Side-chain swaps in a minibinder against a ComF family protein

The target is a ComF family protein from Actinomycetes, and the sequence used here may be a single domain of it. Its binding site combines a helical stretch, where hydrophobic side chains sit among arginines, with nearby loop and strand residues.

Target sequence: MPNARATCPSCQGEKLPSHYLCLTCWRKIPEATRKALNRRDAAAFRRLSDLREQLRRNVPLNEIQVTP

Starting design, a 94-residue minibinder: SSPAEQIEENRNRLKTLEIAIDVLEEEVDDPEMKKKLKEARKTVEKVKKKVTPAQSKIIDKLFSIVMSVFLNIPSEEQFDRAFKKINKKVAEAQ

Computed backbone of the complex, before any changes:
Amino acid sequence: MPNARATCPSCQGEKLPSHYLCLTCWRKIPEATRKALNRRDAAAFRRLSDLREQLRRNVPLNEIQVTP
Amino acid sequence: SSPAEQIEENRNRLKTLEIAIDVLEEEVDDPEMKKKLKEARKTVEKVKKKVTPAQSKIIDKLFSIVMSVFLNIPSEEQFDRAFKKINKKVAEAQ
């Protein structure tokens, strides 16, 4: 069964279901932000929520930052 | 960081995993996802019996499993509910 969330929330392009962004959009995120988003700690879900909110507000990908 | 600080961090990471698993078990319908969550909970319970600094890598693995289940939720409505519940409960636990 196809995953209804198979589209990237940033560019609406195709993405893997287990990823939040497609690779193309992910690569545009600053390295420091990507490292923070990849941390597996108590703030992991909050940092992802920060990303989602900035995408909704159309913050350019290269300007996105999350609190560590 | 000291061994005591590493243990405390691993306890906090396990608490976050428990919250996420609880919410996801409630929100997810897919049997394979439910199975992954049950297996992850079993490992969380095992690690909790004696938390050590050496467990950071297995806890990383548990996060990856739980995050993969979360990000793979097919329904946007179920995803939104799970996301909001997890963030609220994690914030309350801090």

All structures and binding outcomes described here are computational predictions rather than measurements.

At the start, binder helices 1, 3 and 4 surround the target's Phe45, with its neighbour Leu48 also covered. Around this hydrophobic centre, helices 1 and 3 meet the target's loop residue Arg40, while acidic residues of helix 4 pair with its Arg5 and Arg52. Each variant makes one swap in the reference, meaning the best design so far, and is compared with it.

Met67Leu, in binder helix 3, has a negative predicted effect. Methionine rests against the target's Phe45. Leucine keeps that contact and adds target Arg40, while binder Asp60 loses touch with that arginine. The shorter, branched side chain may fit this space less well than flexible methionine.

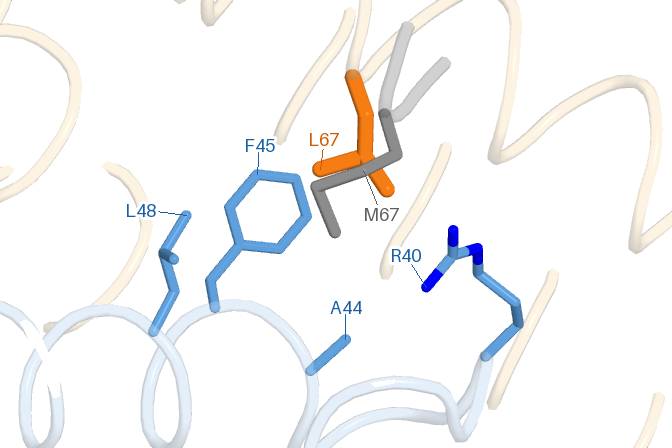
Met67Leu with target Arg40, Ala44, Phe45 and Leu48, showing the old side chain in gray, the new in orange and target residues in blue. Throughout, dashed lines are the polar contacts of just the one model drawn; some don't hold up in repeat predictions, and the text doesn't count them.

Glu76Ile, in helix 4, is inferior by the score. Glutamate forms salt bridges with the target's Arg5 and Arg52, whereas isoleucine only grazes its Arg56. The bridge from binder Asp80 to Arg52 also disappears. Extra packing by helix 3 apparently cannot make up for the lost charge pairing.

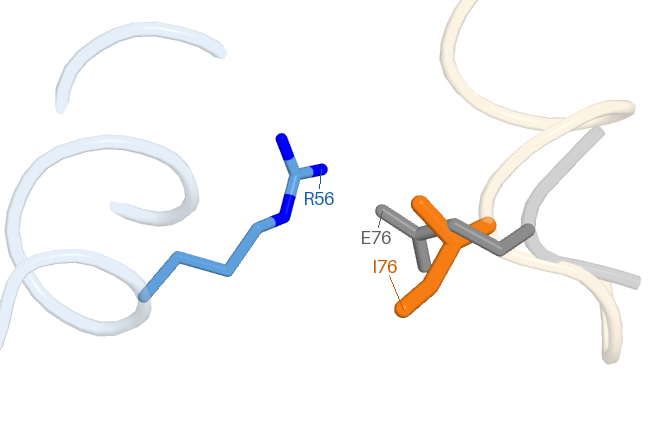
Glu76Ile near target Arg56, with the old binder laid onto the new pose.

For Ile86Met, also in helix 4, the predicted effect is negative. Both side chains lie against the target's Phe45, and helix 3 gains contacts there, but binder Glu76 and Asp80 lose their respective bridges to target Arg5 and Arg52. The cost may therefore arise away from the swapped residue.

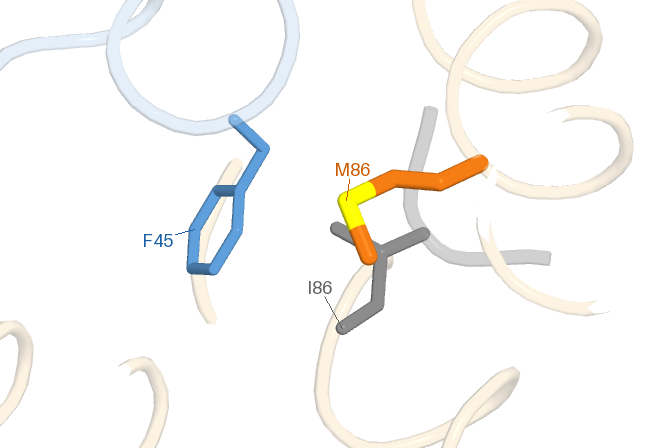
Ile86Met beside target Phe45.

Gln94Tyr, at the binder's C-terminus, is inferior by the score. Glutamine hardly reaches the target's Ala42, and tyrosine settles against it. The contacts do not explain this result.

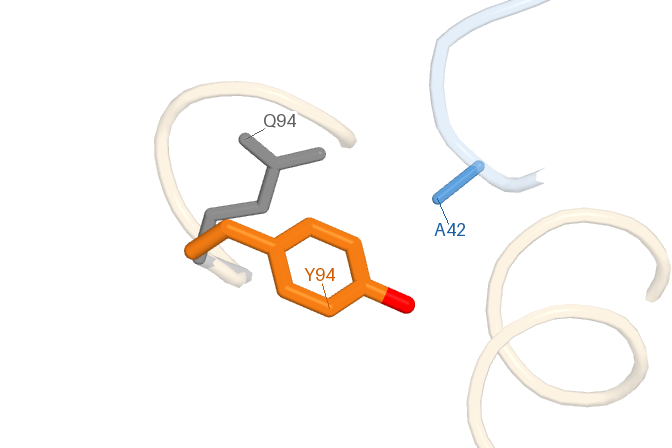
Gln94Tyr beside target Ala42.

Ser64Asn, in helix 3, is about level by the score. Both small polar side chains hydrogen-bond to the target's Arg40, which may make them interchangeable, although binder Asp60 loses its contact with that arginine. The starting design remains the reference.

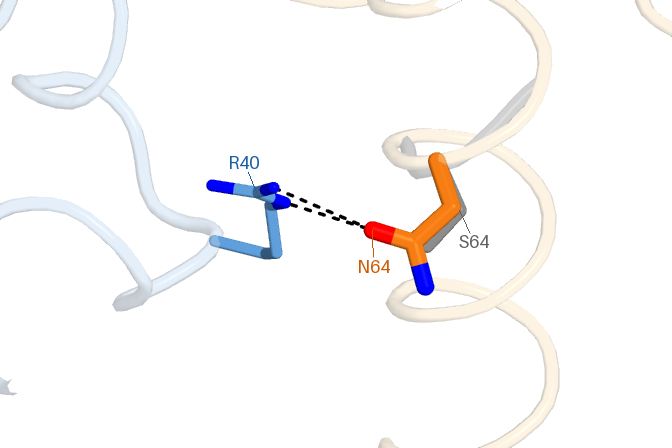
Ser64Asn beside target Arg40.

Leu71Asp, near the end of helix 3, has a positive predicted effect and becomes the reference. Leucine touches only the target's Tyr20. Aspartate keeps that contact, reaches target Leu48 and forms salt bridges with target Lys15 and Arg52, while its backbone also hydrogen-bonds to Arg52. The pose shifts, bringing binder Val66 and Met67 further onto the hydrophobic patch as helix 4 lets go of target Arg5. The likely gain is a negative charge placed between positive side chains from separate parts of the target.

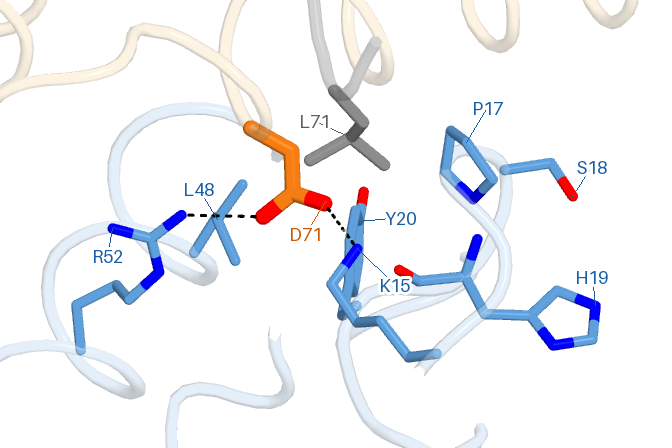
Leu71Asp among target residues including Lys15, Tyr20, Leu48 and Arg52.

With Ser68Leu, in helix 3, the predicted effect is strongly negative. Serine hydrogen-bonds to the backbone of the target's Pro17, whereas leucine presses against that proline. Nearby, binder Asp71 loses its packing with target Tyr20 and Leu48 and its backbone hydrogen bond to target Arg52. The added bulk plausibly pushes this end of the helix out of position.

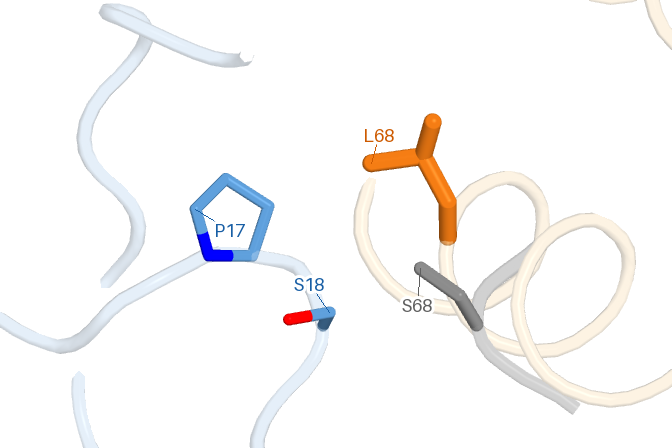
Ser68Leu beside target Pro17 and Ser18.

Phe83Gly, in helix 4, is superior by the score and is carried forward alongside Asp71. The phenylalanine ring lies across the target's Phe45, Arg46 and Ser49, while glycine merely brushes Ser49. In exchange, binder Phe63 gains target Ala44 and Phe45, and binder Asn87 hydrogen-bonds to the backbone of target Arg46. Glycine usually destabilises helices, but removing the ring may let neighbouring residues seat better. Binder Ser68 loses its hydrogen bond here too, which suggests that bulk was the greater problem with leucine at that position.

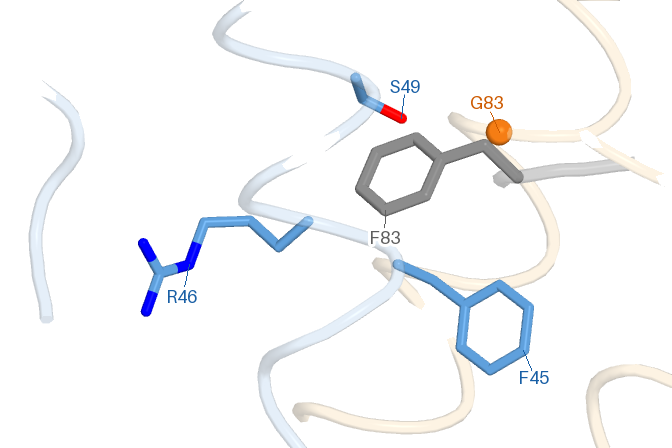
Phe83Gly with target Phe45, Arg46 and Ser49.

Asp71Glu lengthens the helix 3 acid by one methylene, and its predicted effect is negative. Glutamate retains the bridge to target Lys15, the contact with target Tyr20 and the backbone hydrogen bond to target Arg52. It loses the Arg52 salt bridge and the packing against target Leu48. Charge alone seems insufficient, with the shorter aspartate better placed to reach both partners.

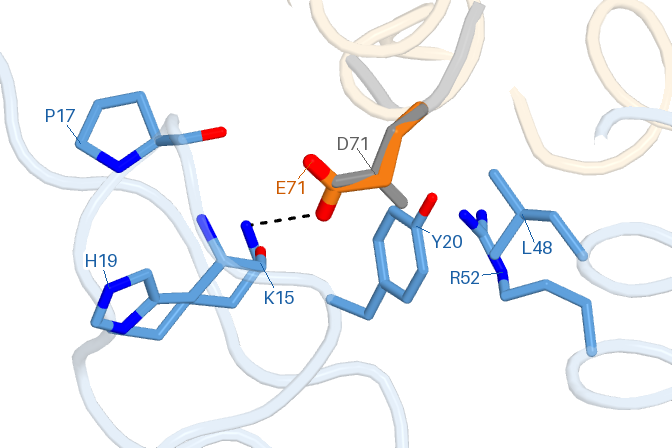
Asp71Glu among target residues including Lys15, Tyr20, Leu48 and Arg52.

Arg13Ile, in helix 1, has a roughly neutral predicted effect, so arginine stays. Its hydrogen bond to the backbone of target Arg40 gives way to a glancing contact from isoleucine. Meanwhile, binder Asp60 gains a salt bridge to Arg40, which may offset the loss.

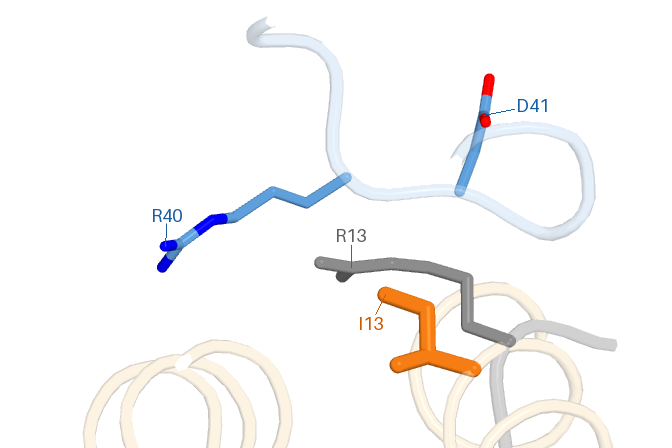
Arg13Ile beside target Arg40 and Asp41.

Phe63Tyr, in helix 3, is comparable to the reference by the score and is not kept. Either ring covers the target's Arg40, Asp41, Ala44 and Phe45, and tyrosine adds a hydrogen bond to the Asp41 backbone. The shared aromatic packing probably matters most, since a new hydrogen bond often just replaces one made with water.

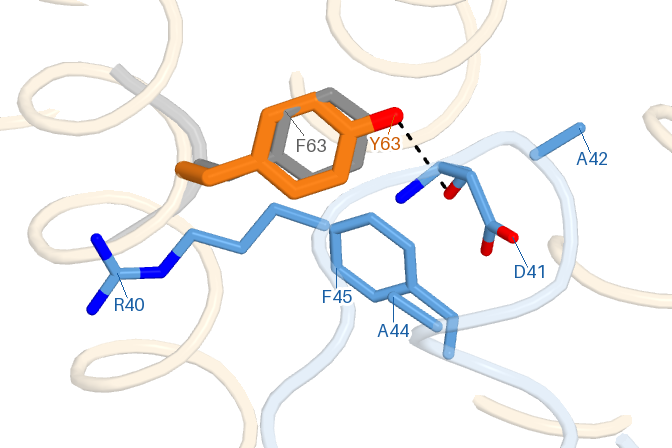
Phe63Tyr with target Arg40, Asp41, Ala42, Ala44 and Phe45.

Shortening an acid in helix 4 with Glu76Asp makes little predicted difference, and glutamate stays. In the current pose, glutamate bridges the target's Arg52 and Arg56, while aspartate reaches only Arg52. Taken with the isoleucine variant, made in the earlier pose, this suggests that pairing with Arg52 matters more here than side-chain length.

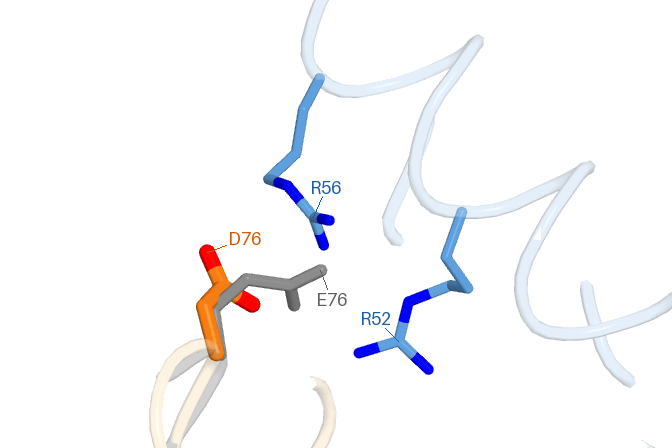
Glu76Asp beside target Arg52 and Arg56.

The predicted effect of Ser68Thr, in helix 3, is about neutral, leaving the reference unchanged. Serine now only skims the target's Pro17, and threonine skims both Pro17 and the adjacent Ser18. Threonine is presumably small enough to avoid the disruption seen with leucine.

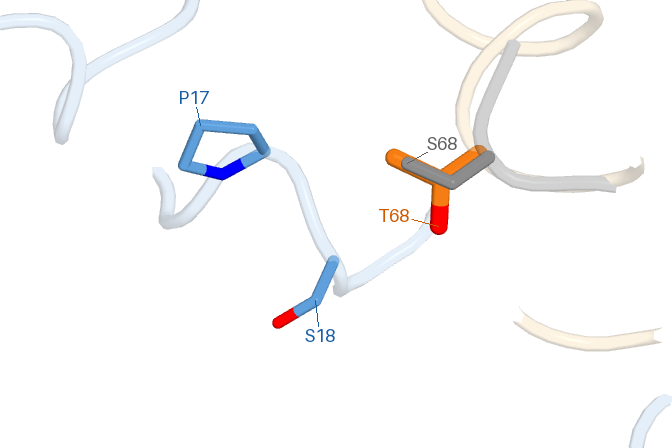
Ser68Thr beside target Pro17 and Ser18.

Gln94Ser is about even by the score and is not retained. The terminal glutamine's faint contact with target Ala42 gives way to no lasting contact at all, so it probably contributes little.

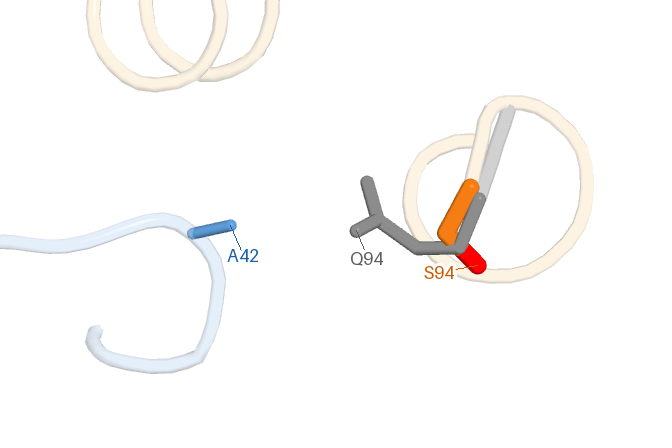
Gln94Ser near target Ala42.

Gln94Val, at the same terminal position, has no clear predicted effect, and glutamine stays. Valine sits against the target's Ala42, as tyrosine did. Neither improves on its reference, so packing there from the chain's end appears to offer little.

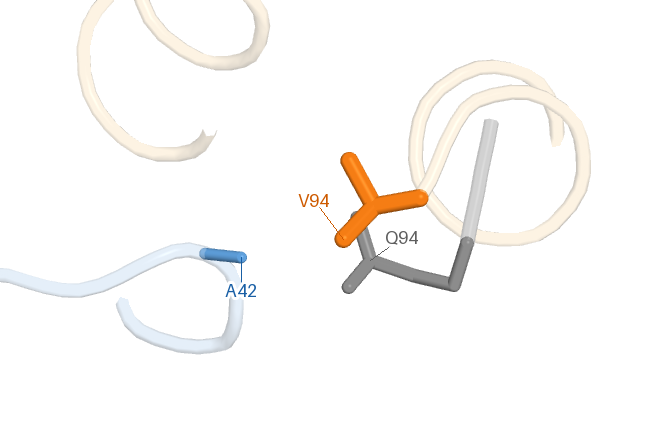
Gln94Val beside target Ala42.

Ser64Ala, in helix 3, is on a par with the reference by the score and is not adopted. In this pose, serine and alanine both make only a light contact with the target's Arg40, and with alanine the backbone of binder Asp60 gains a hydrogen bond to that arginine. The serine hydroxyl appears dispensable.

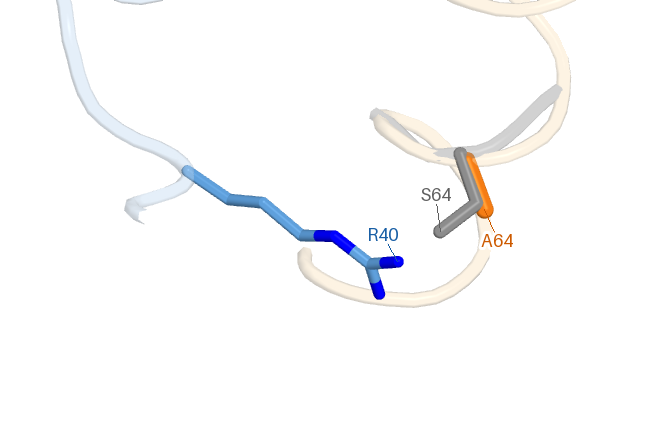
Ser64Ala beside target Arg40.

The best design overall carries Leu71Asp and Phe83Gly. It is far superior to the start by the score, and its interface is predicted with confidence.

Final sequence: SSPAEQIEENRNRLKTLEIAIDVLEEEVDDPEMKKKLKEARKTVEKVKKKVTPAQSKIIDKLFSIVMSVFDNIPSEEQFDRAGKKINKKVAEAQ

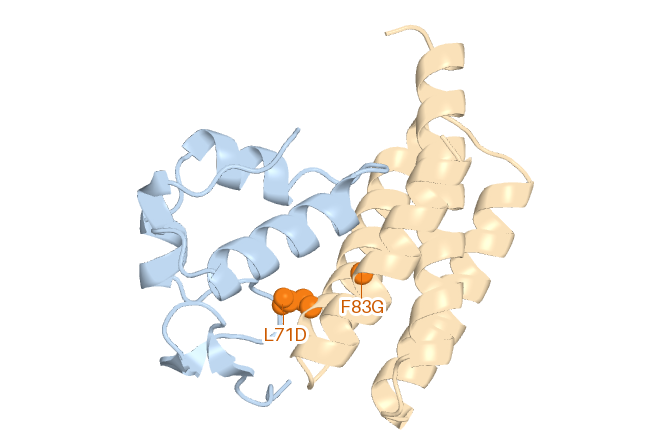
The whole final complex, with the target in pale blue, the binder in pale orange and the Leu71Asp and Phe83Gly positions as orange spheres.

The predictions favor a binder that encloses the target's Phe45 and Leu48 in hydrophobic packing. Binder Phe63, Val66, Met67 and Phe70 supply this from helix 3, Phe79 and Ile86 from helix 4, and Thr16 and Ala20 from helix 1. Position 63 accepts phenylalanine or tyrosine, while position 83 does better with glycine than with a large ring. Nearby, binder Asn87 hydrogen-bonds to target Ser49 and the Arg46 backbone.

Beside that centre, the predictions favor acids facing the target's Lys15, Arg52 and Arg56. These are the short aspartate at binder position 71, either acid at 76, and Asp80, which was not itself varied. Binder position 68 is best kept small, whereas 13 and 64 tolerate the swaps tried. The changes to avoid are bulky leucine at 68 above all, a hydrophobic residue in place of the acid at 71 or 76, glutamate at 71, tyrosine at 94, and the seemingly conservative Met67Leu and Ile86Met.